# An antibody interface on a Nif11-like leader peptide

A lone tryptophan sits in one of the helices at this site, with leucines and polar side chains nearby. The target is a Nif11-like leader peptide family natural product from Cyanophyceae, and the binder is an antibody Fv.

Target: MSVEAVNQFLQKVAEDQSLQTELASVLGTPNDRDLTTELAKQNGYDFTSEELWAEVQKRQAELTQKQEAGELEMSDEELEAVAGGVSPI

Starting binder: VH: EVQLVESGGGLVQPGGSLRLSCAASGYTLSFLMMHWVRQAPGKGLEWVGYNIHELAVSNYNEKFKGRFTISSDKSKNTAYLQMNSLRAEDTAVYYCSRGNGDEGFDYWGQGTLVTVSS VL: DIQMTQSPSSLSASVGDRVTITCRASQAISNYLAWYQQKPGKAPKLLIYSASSLQTGVPSRFSGSGSGTDFTLTISSLQPEDFATYYCQELYTSPTTFGQGTKVEIK

The two are predicted to dock like this:
Amino acid sequence: MSVEAVNQFLQKVAEDQSLQTELASVLGTPNDRDLTTELAKQNGYDFTSEELWAEVQKRQAELTQKQEAGELEMSDEELEAVAGGVSPI
Amino acid sequence: EVQLVESGGGLVQPGGSLRLSCAASGYTLSFLMMHWVRQAPGKGLEWVGYNIHELAVSNYNEKFKGRFTISSDKSKNTAYLQMNSLRAEDTAVYYCSRGNGDEGFDYWGQGTLVTVSS
Amino acid sequence: DIQMTQSPSSLSASVGDRVTITCRASQAISNYLAWYQQKPGKAPKLLIYSASSLQTGVPSRFSGSGSGTDFTLTISSLQPEDFATYYCQELYTSPTTFGQGTKVEIK
């Protein structure tokens, strides 16, 4: 339930540039998680700061995994051209 | 006194991969809505995507079909653009920029050149 | 995707001239439009946001107007440092898109 509200809020943030403008005044400040939670509540999304933080951490870990997997990717043509050089692992 | 400095550009073969970095500095800088924008030689500006570090929210231009991933590392005050399966048409100067939602992109780095050529 | 069309693609002007550049969106974008200046070898610089708001540090000879689909950037008295390429950008939908640019050259 609360995780659903966090995900709905984050989807709205991704698509709503006016909401992004409101968030610009709070994100990056010392209390940004609590202030973001308050802004979300004012916009009809009900969750706690702890629920927001947990979901953000999960998403950040997923992005890091994608970044690391991308660094190992090589094309078939590049592998053939570099017969003794690069290993994608 | 916000500064953005891109790095990691260079020459790469088609099908290859490259990671660009955008180091940010400034006393109040957050990585809020860090955008990547590219410009092919002699051409206009093209939005690649963005990431809001504090919320782990990302959005991408569908043109790149999952080949590019934007991430960030708050401990290093740095955003990243991972580019995979590179093609000749990806040759461009890549800029990072800070956006404030609907208020435009107010800080830009100097850009880093990526050349995709055999 | 919203398409942004700038007119003209290029123009020649003299110092002191009044210069007008237009930008048309393929659908209504309210006032979510920005204007940028770019000089060769440099990053774009934000001039105008929200269609008509002047960015801090930008000279008052720059102004923006319009809403909906038709937008205008005006330079009231062109200065030597204003010879550059200008871009509009819509910030209404994802992906955000730029116009193709307008090059302003010395006559």

All structures here are computed, and each effect comes from comparing predictions, with nothing measured. H: and L: mark the binder's heavy and light chains, each numbered sequentially, and unprefixed residues belong to the target. Each candidate is built on and compared with the incumbent, the best design so far.

## The heavy-chain loops

Is predicted binding increased, decreased or unchanged by H:Ser30Val, H:Tyr50Val and H:Leu55Ser together? In CDR-H1, H:Ser30 grazes Leu27 and Gly28. In CDR-H2, H:Tyr50 hydrogen-bonds to Gln20 and the Ala14 backbone, while H:Leu55 rests against Leu10 and Leu27.

Decreased, and the incumbent stays. The candidate cannot be placed reliably. Losing the tyrosine hydroxyl or the leucine's nonpolar bulk could each be responsible.

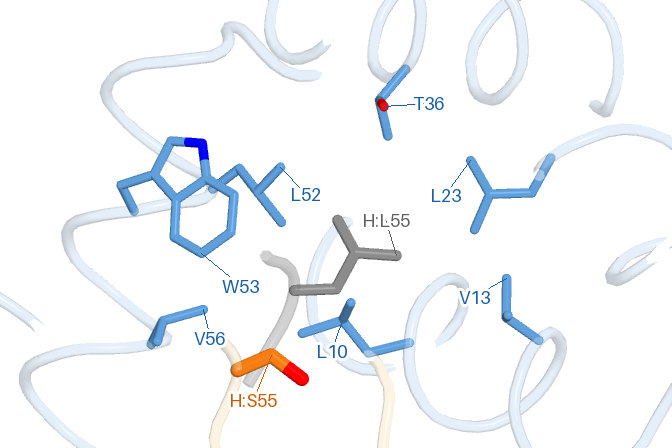
H:Leu55Ser near Leu10, Val13, Leu23 and Trp53, with the old side chain gray, the new one orange and target residues blue. Dashes in these pictures mark polar contacts in a single prediction; the text follows the consensus of the predictions, so the two can differ.

What consequence does H:Asn51Asp have, given that this CDR-H2 asparagine only brushes Leu63?

Essentially none for predicted binding, so it is not kept. The aspartate finds no steady partner, the pose shifts, and hydrogen bonds to Ser18 disappear. The asparagine probably contributes little directly.

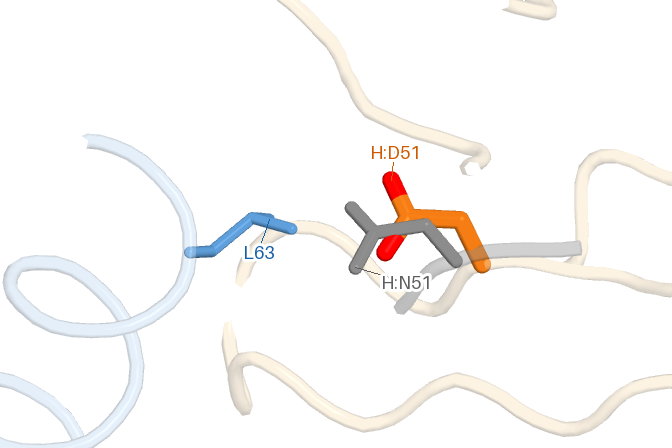
H:Asn51Asp beside Leu63.

Would H:Glu103Tyr be a gain or a loss, where the CDR-H3 glutamate lies against Thr21?

A predicted loss, and it is dropped. No dependable pose emerges. The ring may fit poorly beside Thr21, or the charge may matter, but the contacts cannot settle this.

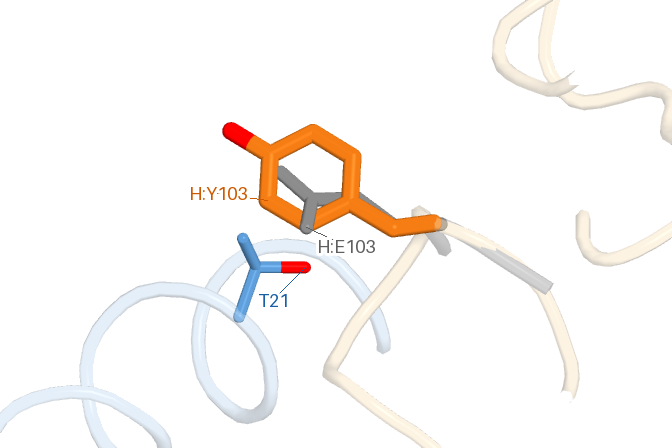
H:Glu103Tyr near Thr21, overlaid on the incumbent's pose.

Do H:Leu32Val, H:Glu54Leu and H:Ala56Tyr raise, lower or preserve predicted binding? H:Leu32 touches Leu27, and H:Ala56 sits against Arg59 and Gln60. H:Glu54 hydrogen-bonds through its backbone to Arg33 but lies near the like-charged Asp32.

They lower it and are discarded. The binding geometry becomes uncertain. A tyrosine might crowd the helix that alanine fits against, although the other substitutions could also be at fault.

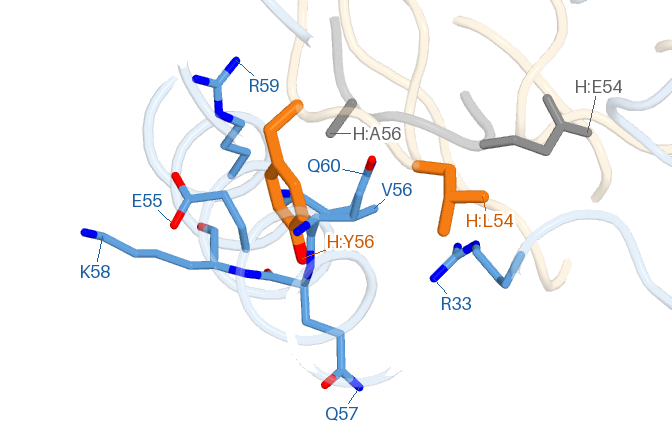
H:Ala56Tyr and H:Glu54Leu near Arg33, Arg59 and Gln60, overlaid on the incumbent's pose.

## Around Val13 and Leu27

What follows from H:Ile52Phe, at a CDR-H2 position that just reaches Val13 and Leu27?

Predicted binding becomes stronger, and this candidate becomes the incumbent. The phenylalanine packs against both residues, probably filling nonpolar space that isoleucine leaves open. H:Phe31 also settles against Gly28 and H:Glu54 against Leu27, though L:Tyr32 loses its hydrogen bond to Ser18.

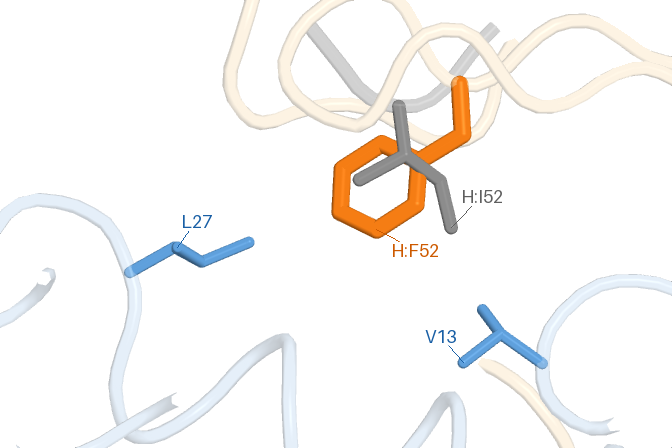
H:Ile52Phe with Val13 and Leu27.

Would H:Phe31Gly, H:Glu54Arg and L:Tyr92Lys amount to a gain or a loss? H:Phe31 covers Leu27 and Gly28, H:Glu54 leans on Leu27, and L:Tyr92 in CDR-L3 skims Gln17.

A predicted gain, and all three carry forward. The arginine lies along Leu27 and Trp53 and forms a salt bridge with Asp32, while the glycine and lysine make only faint contact. Placing a positive charge beside Asp32 is a plausible explanation, but no candidate isolates it.

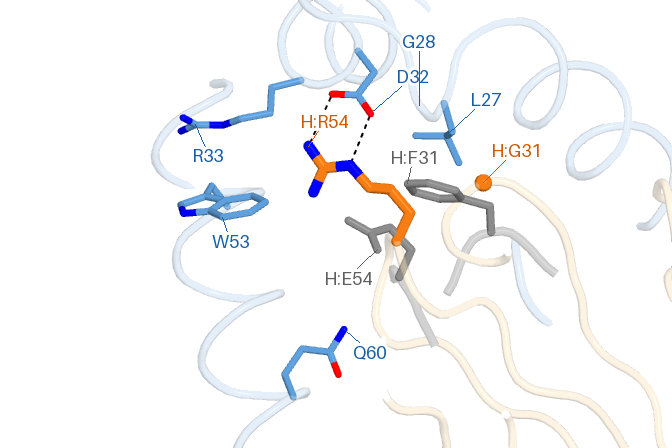
H:Glu54Arg and H:Phe31Gly with Leu27, Gly28, Asp32 and Trp53.

## From Leu10 to Leu27

Is predicted binding increased, decreased or unchanged by H:Val57Ile, H:Asp102Ala and L:Ser94Ala? H:Val57 contacts Leu10 and Ala14. H:Asp102 hydrogen-bonds to Ser18 and Thr21, and its backbone bonds to Gln17 and Thr21. L:Ser94 lightly meets Ala14, Glu15 and Gln17.

Increased, giving a new incumbent. The isoleucine packs against Val13 and Ala14, and L:Ala94 remains peripheral. H:Ala102 gives up the side-chain hydrogen bonds but keeps the backbone ones, suggesting that the carboxylate is dispensable. Better nonpolar packing or less buried charge could explain the improvement.

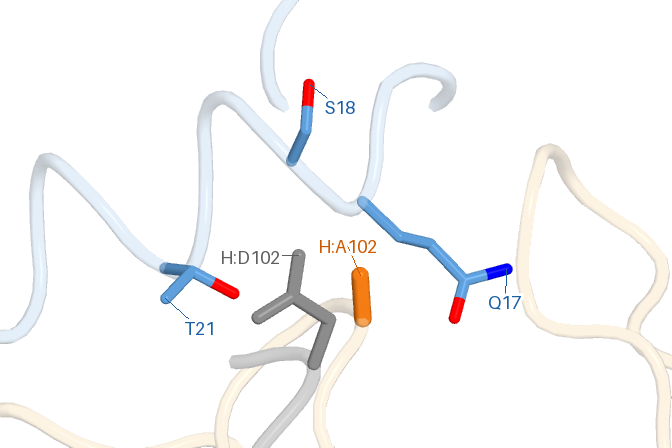
H:Asp102Ala with Gln17, Ser18 and Thr21.

What consequence do H:Gly101Val, L:Leu91Tyr and L:Thr93Ser have? H:Gly101 grazes Gln17, Gln20 and Thr21, and L:Leu91 rests on Gln17. L:Thr93 hydrogen-bonds to the Glu15 backbone and, through its own backbone, to Gln17.

Predicted binding becomes much weaker, so the incumbent stands. The valine presses against Gln20 and Thr21 and the tyrosine against Gln17, but the serine loses the threonine's bonds. Backbone bonds from H:Asn100 to Thr21 and H:Ala102 to Gln17 also vanish. A branched side chain in place of glycine may push CDR-H3 out of position.

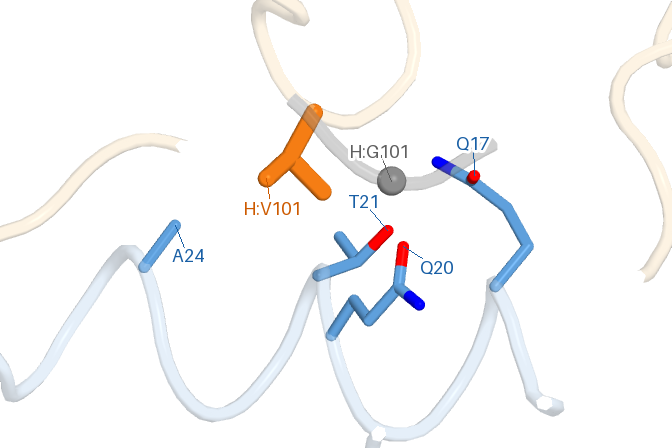
H:Gly101Val with Gln17, Gln20, Thr21 and Ala24.

Would H:Phe52Leu, H:Leu55Lys and L:Leu91Lys be a gain or a loss? H:Phe52 nestles among Val13, Leu23 and Leu27, H:Leu55 meets Trp53, and L:Leu91 meets Gln17.

A large predicted loss, and none is kept. There is no trustworthy pose. Removing the ring while introducing charge beside nonpolar residues probably undermines the packing.

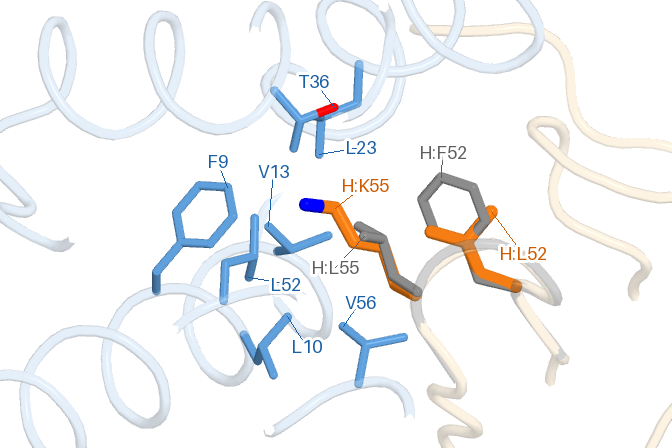
H:Leu55Lys and H:Phe52Leu near Leu10, Val13 and Leu23, overlaid on the incumbent's pose.

Does predicted binding rise, fall or hold with H:Tyr50Phe, H:Ile57Leu and H:Ser58Gly? H:Tyr50 bonds to Gln20 and the Ala14 backbone, H:Ile57 contacts Val13 and Ala14, and H:Ser58 brushes Leu63.

It falls, and the incumbent remains. The phenylalanine packs on Ala14 without the hydrogen bonds, the leucine adds contact with Leu10, and the glycine grazes Ala14. The pose shifts, breaking links to Gln60, Gln67 and Glu71. The missing hydroxyl may be the cause, though it is not tested alone.

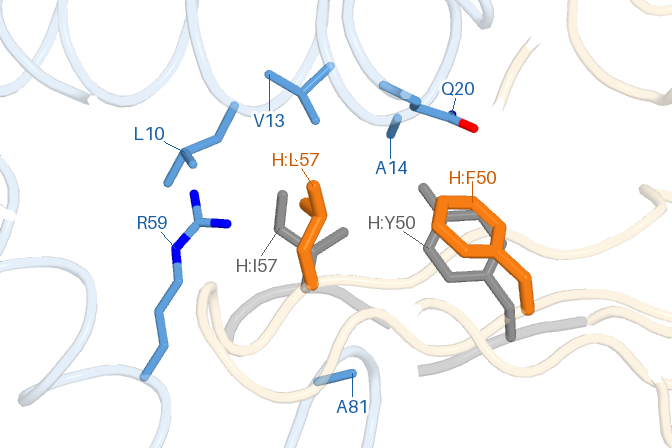
H:Ile57Leu and H:Tyr50Phe with Leu10, Val13, Ala14 and Gln20.

## CDR-H1 along Gln20 to Leu27

What effect does H:Gly31Asn have, where the glycine scarcely reaches Ala24 and Leu27?

Predicted binding becomes stronger, and the substitution joins the incumbent. The asparagine rests on Leu27, while H:Leu32 gains contact with Ala24, H:Leu55 with Leu10 and H:Ala102 with Ser18. A modest side chain may restore packing and steady the loop.

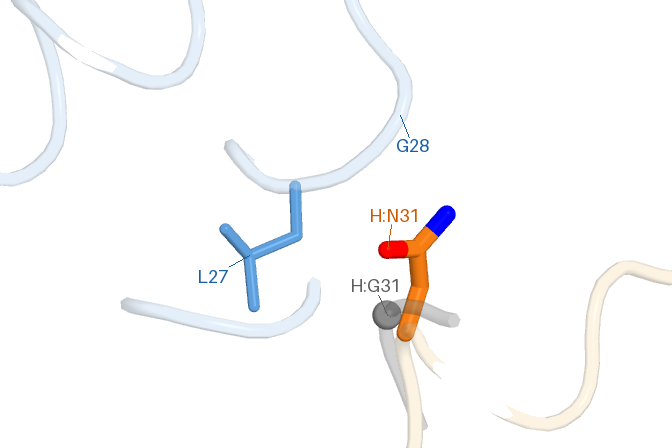
H:Gly31Asn with Leu27 and Gly28.

Would H:Met33Tyr be a gain or a loss, given that the methionine lies against Gln20?

A large predicted loss, so methionine stays. The tyrosine keeps that contact and adds a hydrogen bond to the Gln20 backbone, but H:Leu32 leaves Ala24 and H:Phe52 leaves Val13 and Leu23. The rigid ring seems to buy its bond at the expense of neighboring packing.

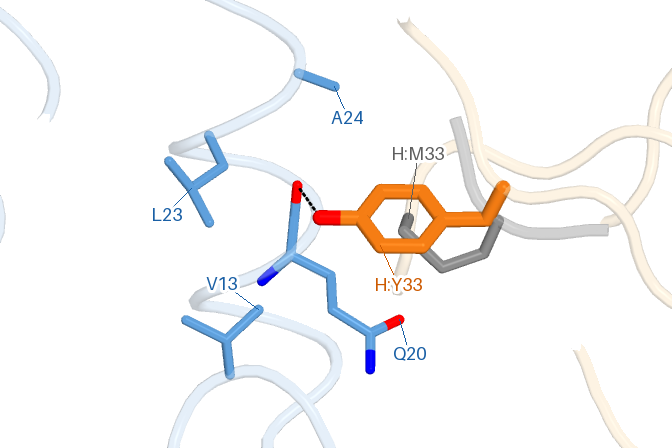
H:Met33Tyr with Val13, Gln20, Leu23 and Ala24.

## Gln17 and the Trp53 patch

Is predicted binding increased, decreased or unchanged by L:Leu91Tyr alone, where leucine packs against Gln17?

About unchanged, and it is not adopted. The tyrosine keeps the packing and bonds to Gln17 through its backbone, while L:Thr93 loses its own bond there. This tolerance suggests that the earlier loss involving this substitution owes more to H:Gly101Val or L:Thr93Ser.

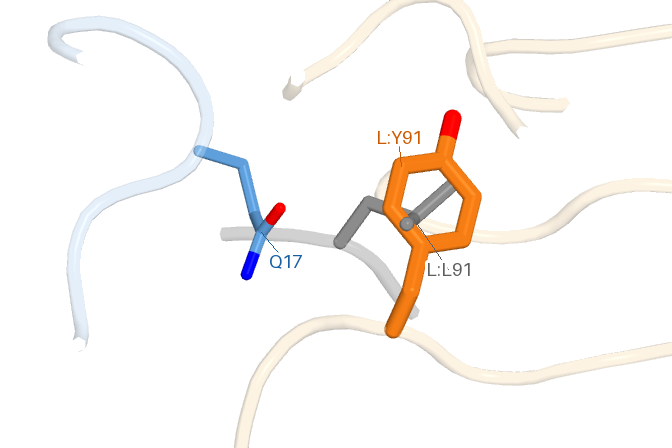
L:Leu91Tyr beside Gln17.

What consequence do H:Phe52Leu, H:Arg54Leu and H:Leu55Gln have? H:Phe52 contacts Val13, Leu23 and Leu27, and H:Leu55 contacts Leu10 and Trp53. H:Arg54 spans Leu27 and Trp53 and pairs with Asp32, close to the like-charged Arg33.

Predicted binding becomes much weaker, and the incumbent holds. No reliable arrangement is found. The ring, the salt bridge and a nonpolar contact are all altered at once, so their shares cannot be separated.

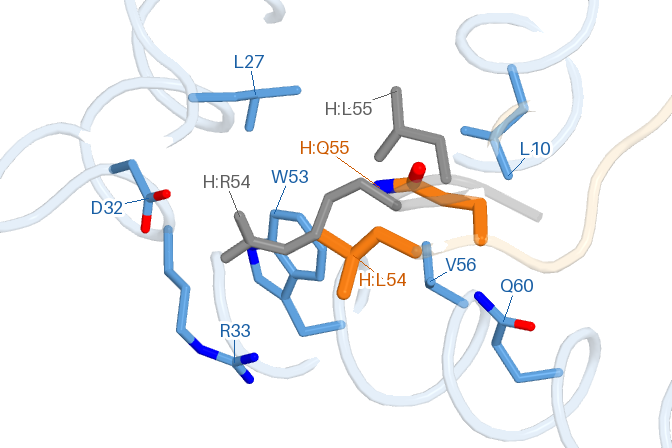
H:Arg54Leu and H:Leu55Gln near Leu10, Leu27, Asp32 and Trp53, overlaid on the incumbent's pose.

Would L:Thr96Ile be a gain or a loss, at a CDR-L3 position that only skims Gln17?

Neither, by prediction, so threonine stays. The isoleucine packs against Gln17 while L:Leu91 loses that contact, apparently trading one for the other.

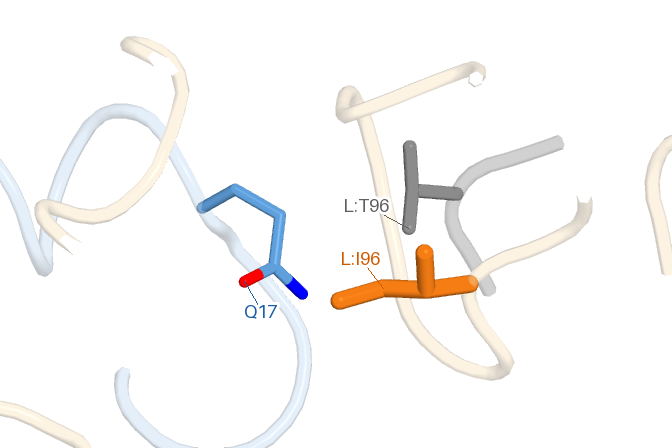
L:Thr96Ile beside Gln17.

## What the target wants

The best design is the incumbent formed by H:Gly31Asn, predicted to bind far better than the start and with a confidently modelled interface. It differs from the start by H:Phe31Asn, H:Ile52Phe, H:Glu54Arg, H:Val57Ile, H:Asp102Ala, L:Tyr92Lys and L:Ser94Ala.

Final binder: VH: EVQLVESGGGLVQPGGSLRLSCAASGYTLSNLMMHWVRQAPGKGLEWVGYNFHRLAISNYNEKFKGRFTISSDKSKNTAYLQMNSLRAEDTAVYYCSRGNGAEGFDYWGQGTLVTVSS VL: DIQMTQSPSSLSASVGDRVTITCRASQAISNYLAWYQQKPGKAPKLLIYSASSLQTGVPSRFSGSGSGTDFTLTISSLQPEDFATYYCQELKTAPTTFGQGTKVEIK

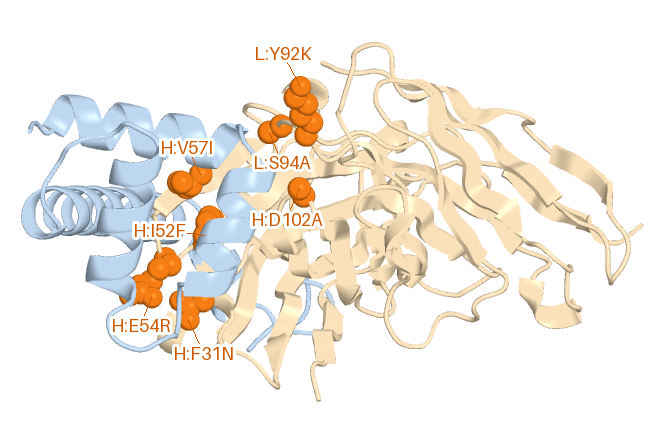
The final complex, with the target pale blue, the binder pale orange and side chains that differ from the start shown as orange spheres.

The predictions favor a nonpolar CDR-H2 core, with an aromatic ring at H:52 against Val13, Leu23 and Leu27. Around it they favor asparagine over glycine at H:31, flexible methionine at H:33 and glutamate over tyrosine at H:103. These preferences rest on single substitutions.

With less certainty, since the evidence comes from combined substitutions, they favor leucine at H:55 and isoleucine at H:57 over the Leu10, Val13 and Trp53 patch, arginine at H:54 beside Asp32, and the H:Tyr50 hydroxyl toward Ala14 and Gln20. Small residues at H:101 and H:102 appear to suit CDR-H3's backbone bonds to Gln17 and Thr21.

The predictions disfavor tyrosine at H:33 or H:103 and, more tentatively, polar residues at H:55 and bulk at H:56 or H:101. Larger side chains at L:91 or L:96 bring no expected benefit.